Binding a VOC domain protein with a nanobody

How can a binder cover exposed oily side chains while accommodating the charges scattered among them? That is the problem at this site on a VOC domain-containing protein from Bacilli, where strands bearing phenylalanines and a lysine meet loops bearing leucine, tyrosine and aspartates. Every structure and binding outcome here is computed, with no measured affinity behind it.

Target: MKTPIVNRMNTIFVHVADLEKSAGWYCKLLGQKVTEPVENPVYNVKMNGATGLTLDAGPYGERERPQAGLYPLFNLHTEDIQEAYSWMESEDFAVDPEITRFDDFSFFNVKDPDGHIIMICTG

Starting nanobody: QLQLVESGGGLVQAGGSMRLSCAASGMIRGLTMGWHRQAPGKQRELVAAINDEVTLYDDSVKGRFTISRDNTKNTVYLQMNSLKVEDTAVYYCARLIFFFGRDGYWGQGTQVTVSS

This is the structural model for those sequences.
Amino acid sequence: MKTPIVNRMNTIFVHVADLEKSAGWYCKLLGQKVTEPVENPVYNVKMNGATGLTLDAGPYGERERPQAGLYPLFNLHTEDIQEAYSWMESEDFAVDPEITRFDDFSFFNVKDPDGHIIMICTG
Amino acid sequence: QLQLVESGGGLVQAGGSMRLSCAASGMIRGLTMGWHRQAPGKQRELVAAINDEVTLYDDSVKGRFTISRDNTKNTVYLQMNSLKVEDTAVYYCARLIFFFGRDGYWGQGTQVTVSS
């Protein structure tokens, strides 16, 4: 059955309390300079793939902390899990206590400023 | 690899209470931990989960069970009050991983039997 919906994810939206703080955090994570000015309500993080990442502080930037969940919101890829873990630990990112390894992939989680879980993984 | 050992199960009368413990071989700070149970002939089901920010309970146990943890002892607890016969199951401690259909790390389980 064909549908009018294209099988492609456009954008992941991450709700954040402090847009400037979160823009700094995600840009540091991804090796980017923050694009000034950082103005409510949204910041579009530059991504190299087909799916965008938008930080959203709400319609008026009310700085209300979103409710963090039990599960990762999404994952980001690394070619070298040990290098990624070591770098993020040295930069004081709130990472898991150790890398979790399976035969076919490895990962660890990190918490963003709002407590959202982001997975860093291979595979 | 994180290893998990449950304790505290046994026989209890309906209406009673029981506390389960789960000792982890490593640090649990920052991880999502939980308790599942499996009754005979049924699928394993999530009972409760906890991380640094959030707790979640299955509706069947809400108000009767409390999940908690002690990060300094790397231990997760499940306090079970007002126990019912239908709570009879093997209870498993787990580190929860919701990725590519992967099961988390599981303990061996501890039997809880609630008699009427």
């Amino acid at each position: 059955m064909k549908t009018p919906i294209v099988n492609r994810m456009n954008t992941i939206f991450v709700h954040v309390a402090d847009l400037e703080k979160s823009a700094g955090w995600y840009c540091k994570l991804l090796g980017q300079k923050v694009t000034e000015p950082v103005e409510n309500p949204v910041y579009n993080v530059k991504m190299n793939g087909a799916t965008g990442l938008t930080l959203d502080a709400g319609p008026y930037g009310e700085r209300e902390r979103p409710q963090a969940g039990l599960y990762p919101l999404f994952n980001l890829h690394t070619e070298d899990i040990q290098e990624a873990y070591s770098w993020m630990e040295s930069e004081d990112f709130a990472v898991d206590p150790e890398i979790t390894r399976f035969d076919d992939f490895s990962f660890f989680n990190v918490k963003d400023p709002d407590g959202h879980i982001i997975m860093i993984c291979t595979g | 690899q994180l290893q998990l050992v449950e304790s505290g199960g046994g026989l209890v009368q309906a209406g009673g209470s029981m506390r389960l413990s789960c000792a982890a071989s490593g640090m649990i700070r920052g991880l999502t931990m939980g308790w599942h149970r499996q009754a005979p002939g049924k699928q394993r089901e999530l009972v409760a989960a906890i991380n640094d920010e959030v707790t979640l309970y299955d509706d069947s146990v809400k108000g009767r069970f409390t999940i908690s943890r002690d990060n300094t002892k790397n231990t997760v607890y499940l306090q079970m009050n007002s126990l019912k016969v239908e709570d009879t199951a093997v209870y498993y401690c787990a580190r929860l991983i919701f990725f590519f259909g992967r099961d988390g790390y599981w303990g061996q389980g501890t039997q809880v039997t609630v008699s009427s």

Numbering runs sequentially along each chain, not by an antibody scheme. All mutations are in the binder's loops, CDR1 to CDR3. Each mutant is compared with the parent sequence, the best design so far, and only improvements carry forward.

Do phenylalanine 100 to arginine and arginine 102 to tyrosine, in CDR3, affect binding?

Prediction: They don't appear to. Binder position 102 loses its salt bridge to target Asp104 and its packing against Phe105, while the new arginine only grazes both. The contacts don't explain the tie.

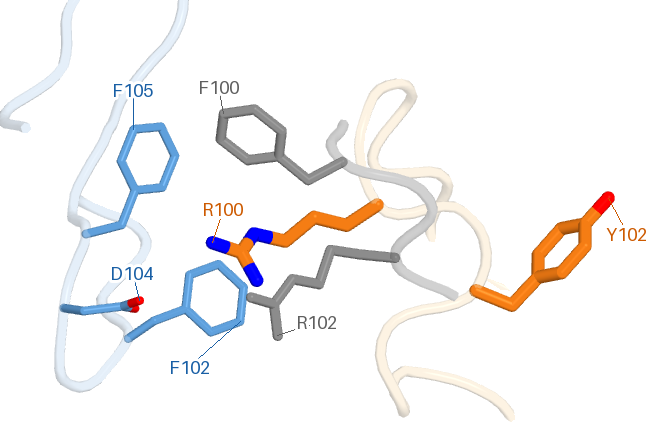
Phenylalanine 100 to arginine and arginine 102 to tyrosine, with old side chains (gray) overlaid on the new pose (orange) near target Phe102, Asp104 and Phe105 (blue). The close-ups each come from a single predicted structure, whose polar contacts are dashed; some don't hold up in repeat predictions, and the text doesn't count them.

Can the mutant with phenylalanine 98 to arginine and phenylalanine 100 to arginine out-bind the parent sequence?

Prediction: Yes, it can, and both mutations carry forward. Binder Arg98 still lies against target Tyr71 and adds a hydrogen bond to it, while binder Arg100 settles on target Phe105. Arginine can both cover a ring and donate hydrogen bonds, which may explain the pair's gain.

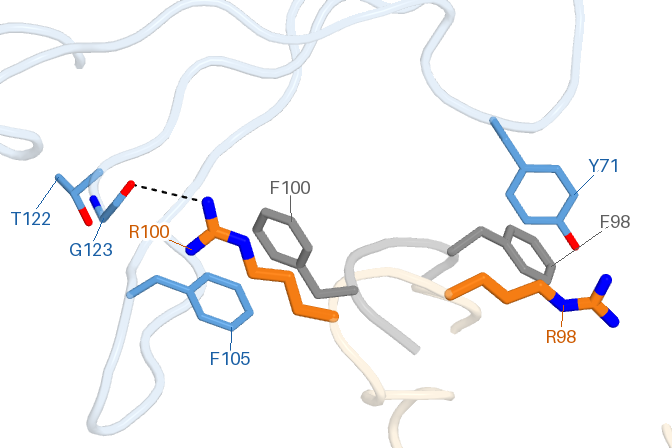
Phenylalanines 98 and 100 to arginine, near target Tyr71 and Phe105.

What happens with arginine 98 to tryptophan and arginine 102 to valine?

Prediction: Binding probably deteriorates sharply. Tryptophan touches target Leu70 and Tyr71 without the hydrogen bond, and valine loses the parent's salt bridges to target Asp103 and Asp104. A new bridge from binder Arg100 to target Asp104 apparently cannot compensate.

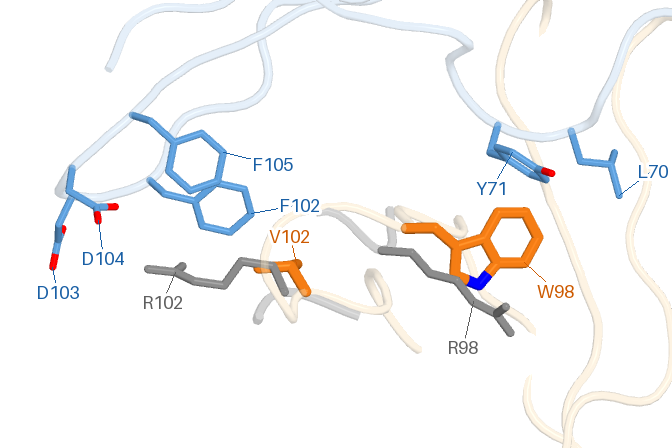
Arginine 98 to tryptophan and arginine 102 to valine, near target Tyr71, Asp103 and Asp104.

Does arginine 102 to leucine affect binding?

Prediction: It seems to: binding weakens. Leucine still meets target Phe102 and Phe105 but cannot pair with the aspartates, suggesting that charge matters here. Binder Arg98 also loses its hydrogen bond.

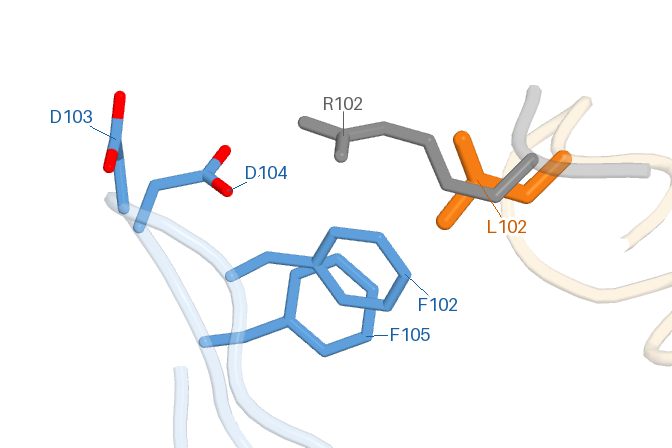
Arginine 102 to leucine, near target Phe102, Asp103, Asp104 and Phe105.

Can the CDR2 mutant with valine 54 to serine and leucine 56 to glutamate out-bind the parent sequence?

Prediction: No, it ties. Both positions stay against target Leu70, and serine trades packing on target Ala68 for a hydrogen bond to its backbone.

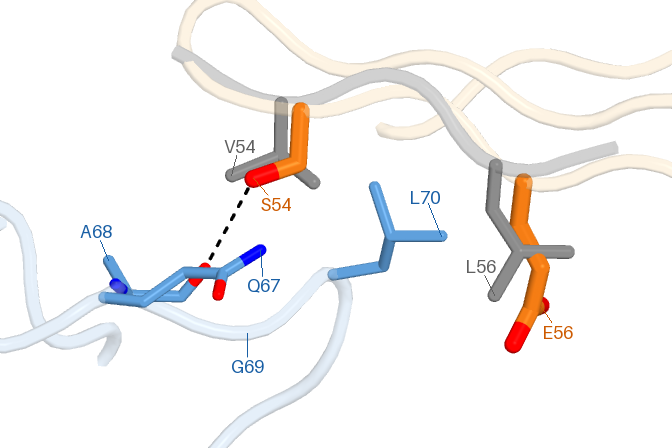
Valine 54 to serine and leucine 56 to glutamate, near target Ala68 and Leu70.

What happens when CDR3 carries isoleucine 97 to glutamine?

Prediction: Binding probably deteriorates greatly. Glutamine still reaches target Phe107, but a polar amide likely suits that ring less than a branched hydrocarbon does. Contacts with target Asp96 and Leu70 also slip elsewhere.

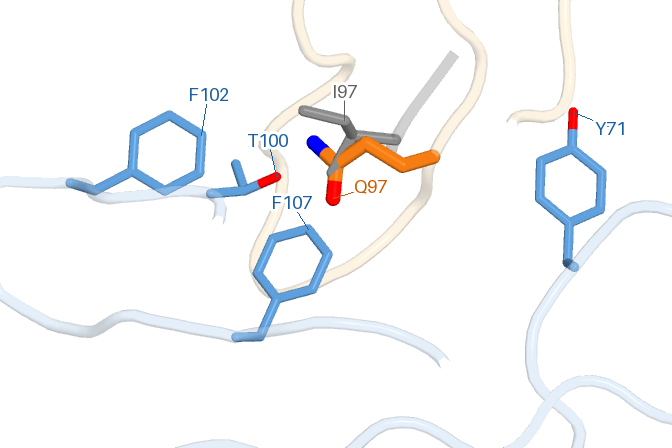
Isoleucine 97 to glutamine, near target Phe102 and Phe107.

Do glutamate 53 to tryptophan and arginine 98 to isoleucine affect binding?

Prediction: They seem to: binding weakens. Tryptophan, in CDR2, gains contact with target Asp114 and Gly115 but gives up a salt bridge to target Arg65. Isoleucine cannot hydrogen-bond to target Tyr71, and binder Asp52 loses its bridge to target Lys111. Any of these losses could contribute.

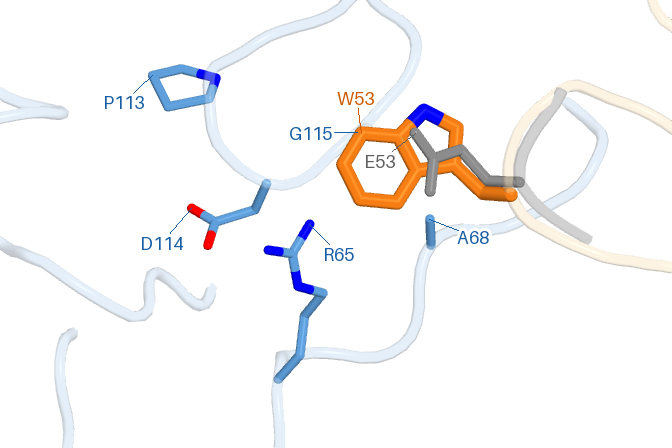
Glutamate 53 to tryptophan, near target Arg65, Asp114 and Gly115.

Can the mutant with only leucine 56 to glutamate out-bind the parent sequence?

Prediction: Yes, it can, and the mutation is kept. Both side chains rest on target Leu70, so the contacts don't explain the gain. The earlier tie suggests that serine at binder position 54 offsets this benefit.

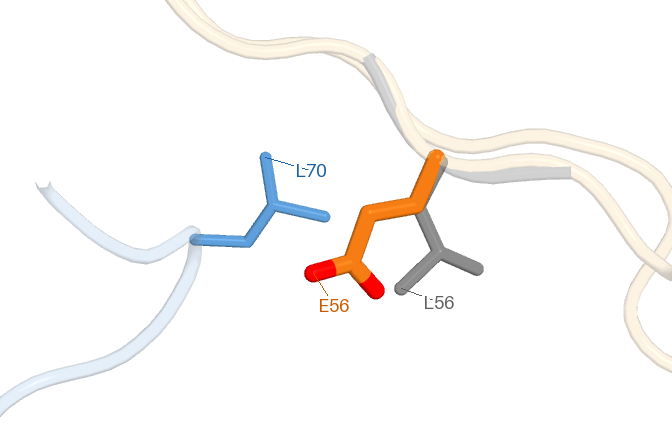
Leucine 56 to glutamate, near target Leu70.

What happens with arginine 98 to isoleucine and arginine 100 to asparagine?

Prediction: Binding probably deteriorates. Isoleucine touches target Tyr71 without a hydrogen bond, and the shorter asparagine scarcely reaches target Phe105. Two positive charges also disappear, so the causes cannot be separated.

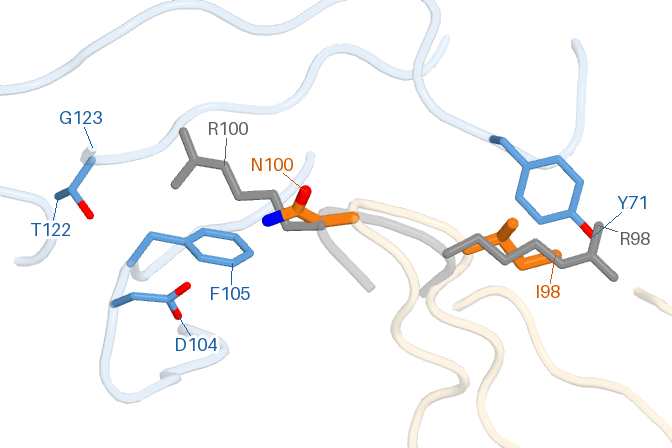
Arginine 98 to isoleucine and arginine 100 to asparagine, near target Tyr71 and Phe105.

Do glycine 30 to serine and arginine 95 to tryptophan affect binding?

Prediction: They seem to: binding weakens drastically, and no reliable bound structure emerges. In the parent sequence, the backbone of binder Gly30 hydrogen-bonds to target Lys111, while binder Arg95 pairs with target Asp96 and hydrogen-bonds to target Thr100. Either mutation might disrupt these links.

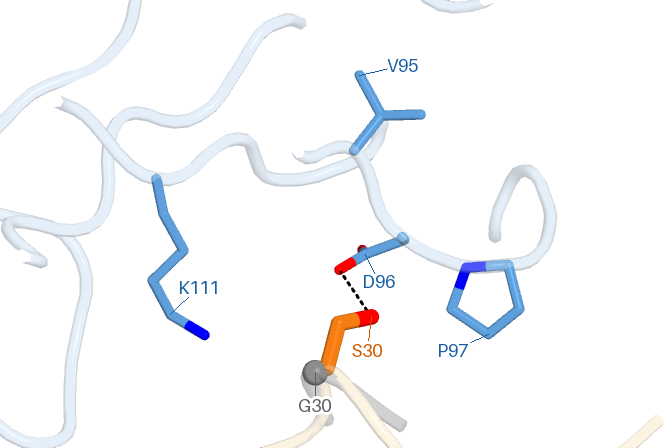
Glycine 30 to serine, near target Asp96, Pro97 and Lys111.

Can the mutant with arginine 29 to serine and arginine 98 to histidine out-bind the parent sequence?

Prediction: No, it falls short. Position 29, in CDR1, only brushes target Pro97 either way. Histidine stays against target Tyr71 but lacks the hydrogen bond, a plausible though unproven cause.

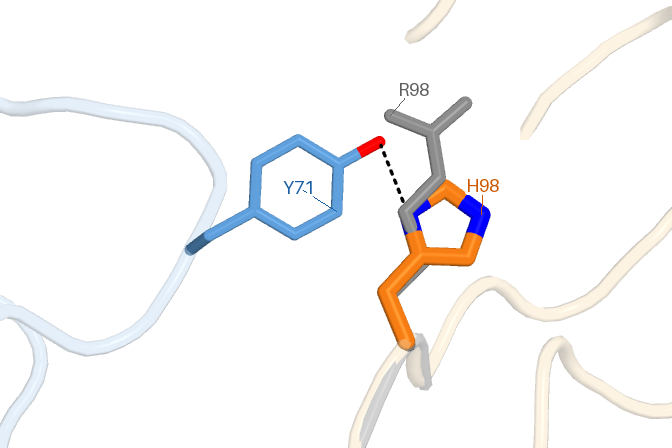
Arginine 98 to histidine, near target Tyr71.

What happens when CDR2 carries asparagine 51 to leucine and glutamate 56 to methionine?

Prediction: Binding probably deteriorates. Leucine adds contact with target Lys111 and Ile117 but forfeits a hydrogen bond to the backbone of target Gly69. Methionine remains on target Leu70 while displacing the favored glutamate, so both mutations may cost something.

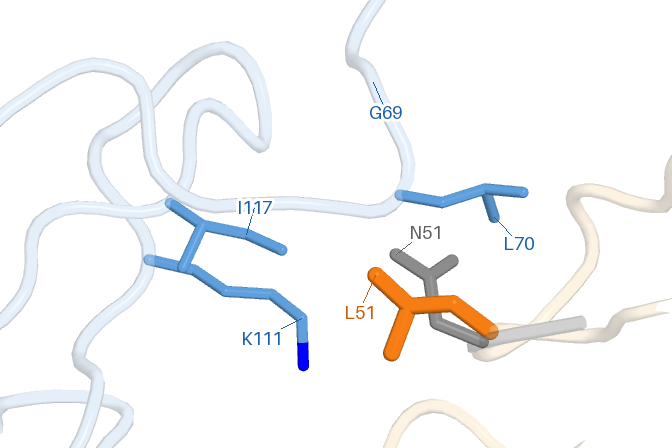
Asparagine 51 to leucine, near target Gly69, Lys111 and Ile117.

Do methionine 27 to lysine and tyrosine 105 to asparagine affect binding?

Prediction: They seem to: binding improves, and both are kept. Lysine rests on target Pro97 as methionine does, while the new asparagine lets go of target Thr100. Binder Asn51 switches its hydrogen bond from target Gly69 to Lys111. None of this clearly explains the gain.

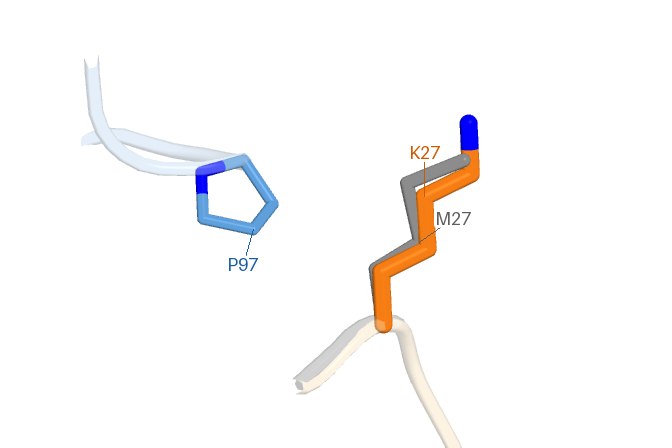
Methionine 27 to lysine, near target Pro97.

Can the arginine 98 to glycine mutant out-bind the parent sequence?

Prediction: No, it falls far short. Removing the side chain erases the hydrogen bond and nearly all contact with target Tyr71. Glycine may also make CDR3 more flexible.

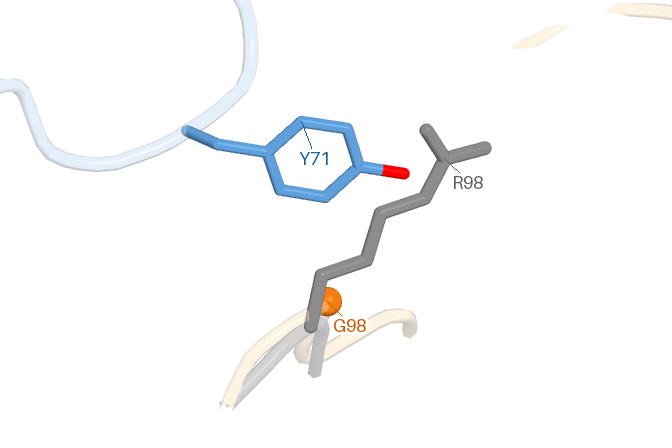
Arginine 98 to glycine, near target Tyr71.

What happens when CDR1 carries threonine 32 to aspartate?

Prediction: Binding probably deteriorates severely. Threonine hydrogen-bonds to the backbone of target Leu70 and nestles against that residue and Tyr71, whereas aspartate only skims the leucine. A carboxylate is likely costly to draw out of water into this oily spot.

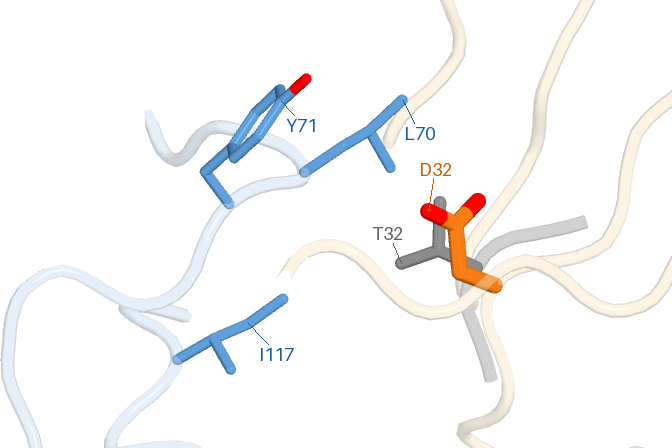
Threonine 32 to aspartate, near target Leu70, Tyr71 and Ile117.

Do arginine 98 to phenylalanine and arginine 100 to threonine affect binding?

Prediction: They seem to: binding weakens. The replacements still touch target Tyr71 and Phe105 respectively, but the hydrogen bond goes and binder Phe99 leaves target Phe105. Merely touching these rings appears not to match what the arginines offer.

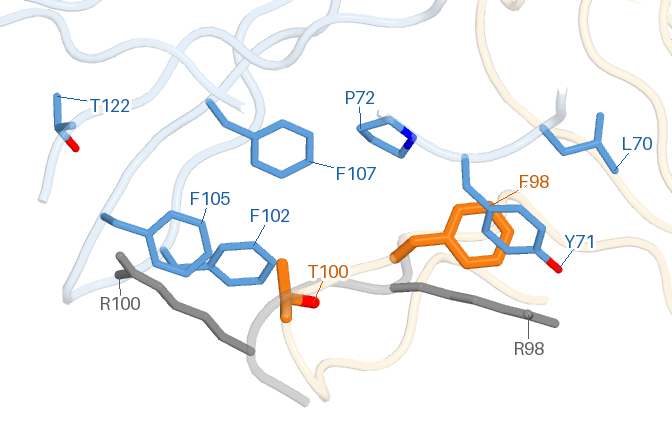
Arginine 98 to phenylalanine and arginine 100 to threonine, near target Tyr71 and Phe105.

Can the mutant with phenylalanine 99 to methionine and arginine 100 to phenylalanine out-bind the parent sequence?

Prediction: No, it falls far short. Methionine keeps target Met119 but loses target Phe105, which binder position 100 still touches. Binder Asn51 and Arg98 also lose hydrogen bonds, suggesting a wider disturbance.

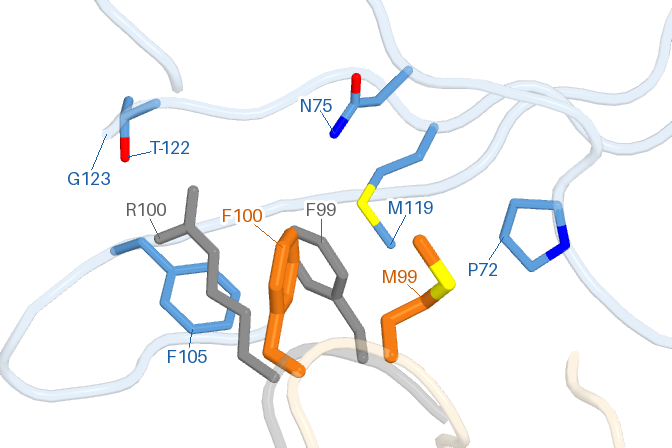
Phenylalanine 99 to methionine and arginine 100 to phenylalanine, near target Phe105 and Met119.

What happens when CDR3 carries arginine 95 to histidine?

Prediction: Binding probably deteriorates. The salt bridge to target Asp96 and hydrogen bond to target Thr100 vanish, presumably because histidine is shorter and mostly uncharged.

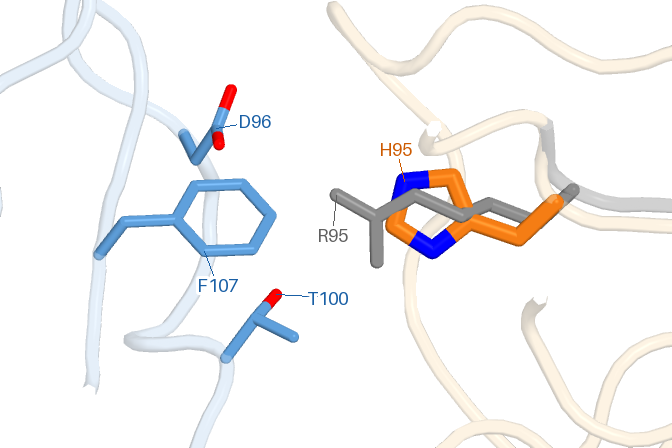
Arginine 95 to histidine, near target Asp96 and Thr100.

The best design combines methionine 27 to lysine, leucine 56 to glutamate, phenylalanines 98 and 100 to arginine, and tyrosine 105 to asparagine. It is predicted to bind far better than the start, with moderate confidence in its modelled interface.

Final nanobody: QLQLVESGGGLVQAGGSMRLSCAASGKIRGLTMGWHRQAPGKQRELVAAINDEVTEYDDSVKGRFTISRDNTKNTVYLQMNSLKVEDTAVYYCARLIRFRGRDGNWGQGTQVTVSS

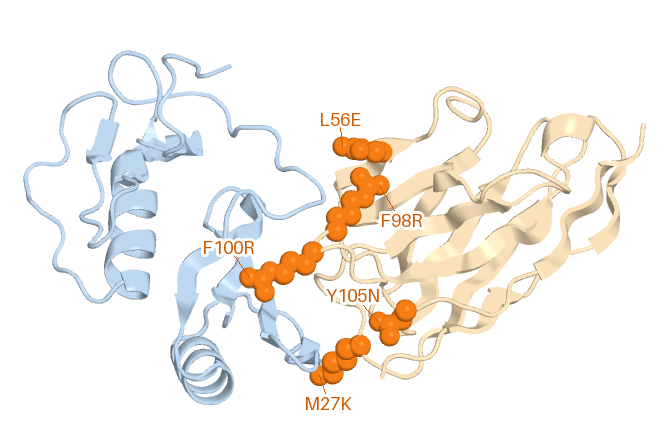
The final complex, with the target pale blue, the binder pale orange and side chains that differ from the start as orange spheres.

What does this target want from a binder?

The predictions favor a CDR3 that combines arginines with hydrophobic side chains. Binder Arg95 and Arg102 pair with target Asp96 and Asp104, binder Arg98 covers and hydrogen-bonds to target Tyr71, and binder Arg100 lies on target Phe105. Among them, binder Ile97 meets target Phe107, and binder Phe99 spans target Phe105 and Met119. Elsewhere, the favored binder sets a small, neutral Thr32 and an acidic Glu56 against target Leu70, and offers Gly30, Asn51 and Asp52 as polar partners for target Lys111.

The predictions argue against glutamine at binder position 97, aspartate at 32, glycine at 98, and trading the arginines' salt bridges and hydrogen bonds for packing alone.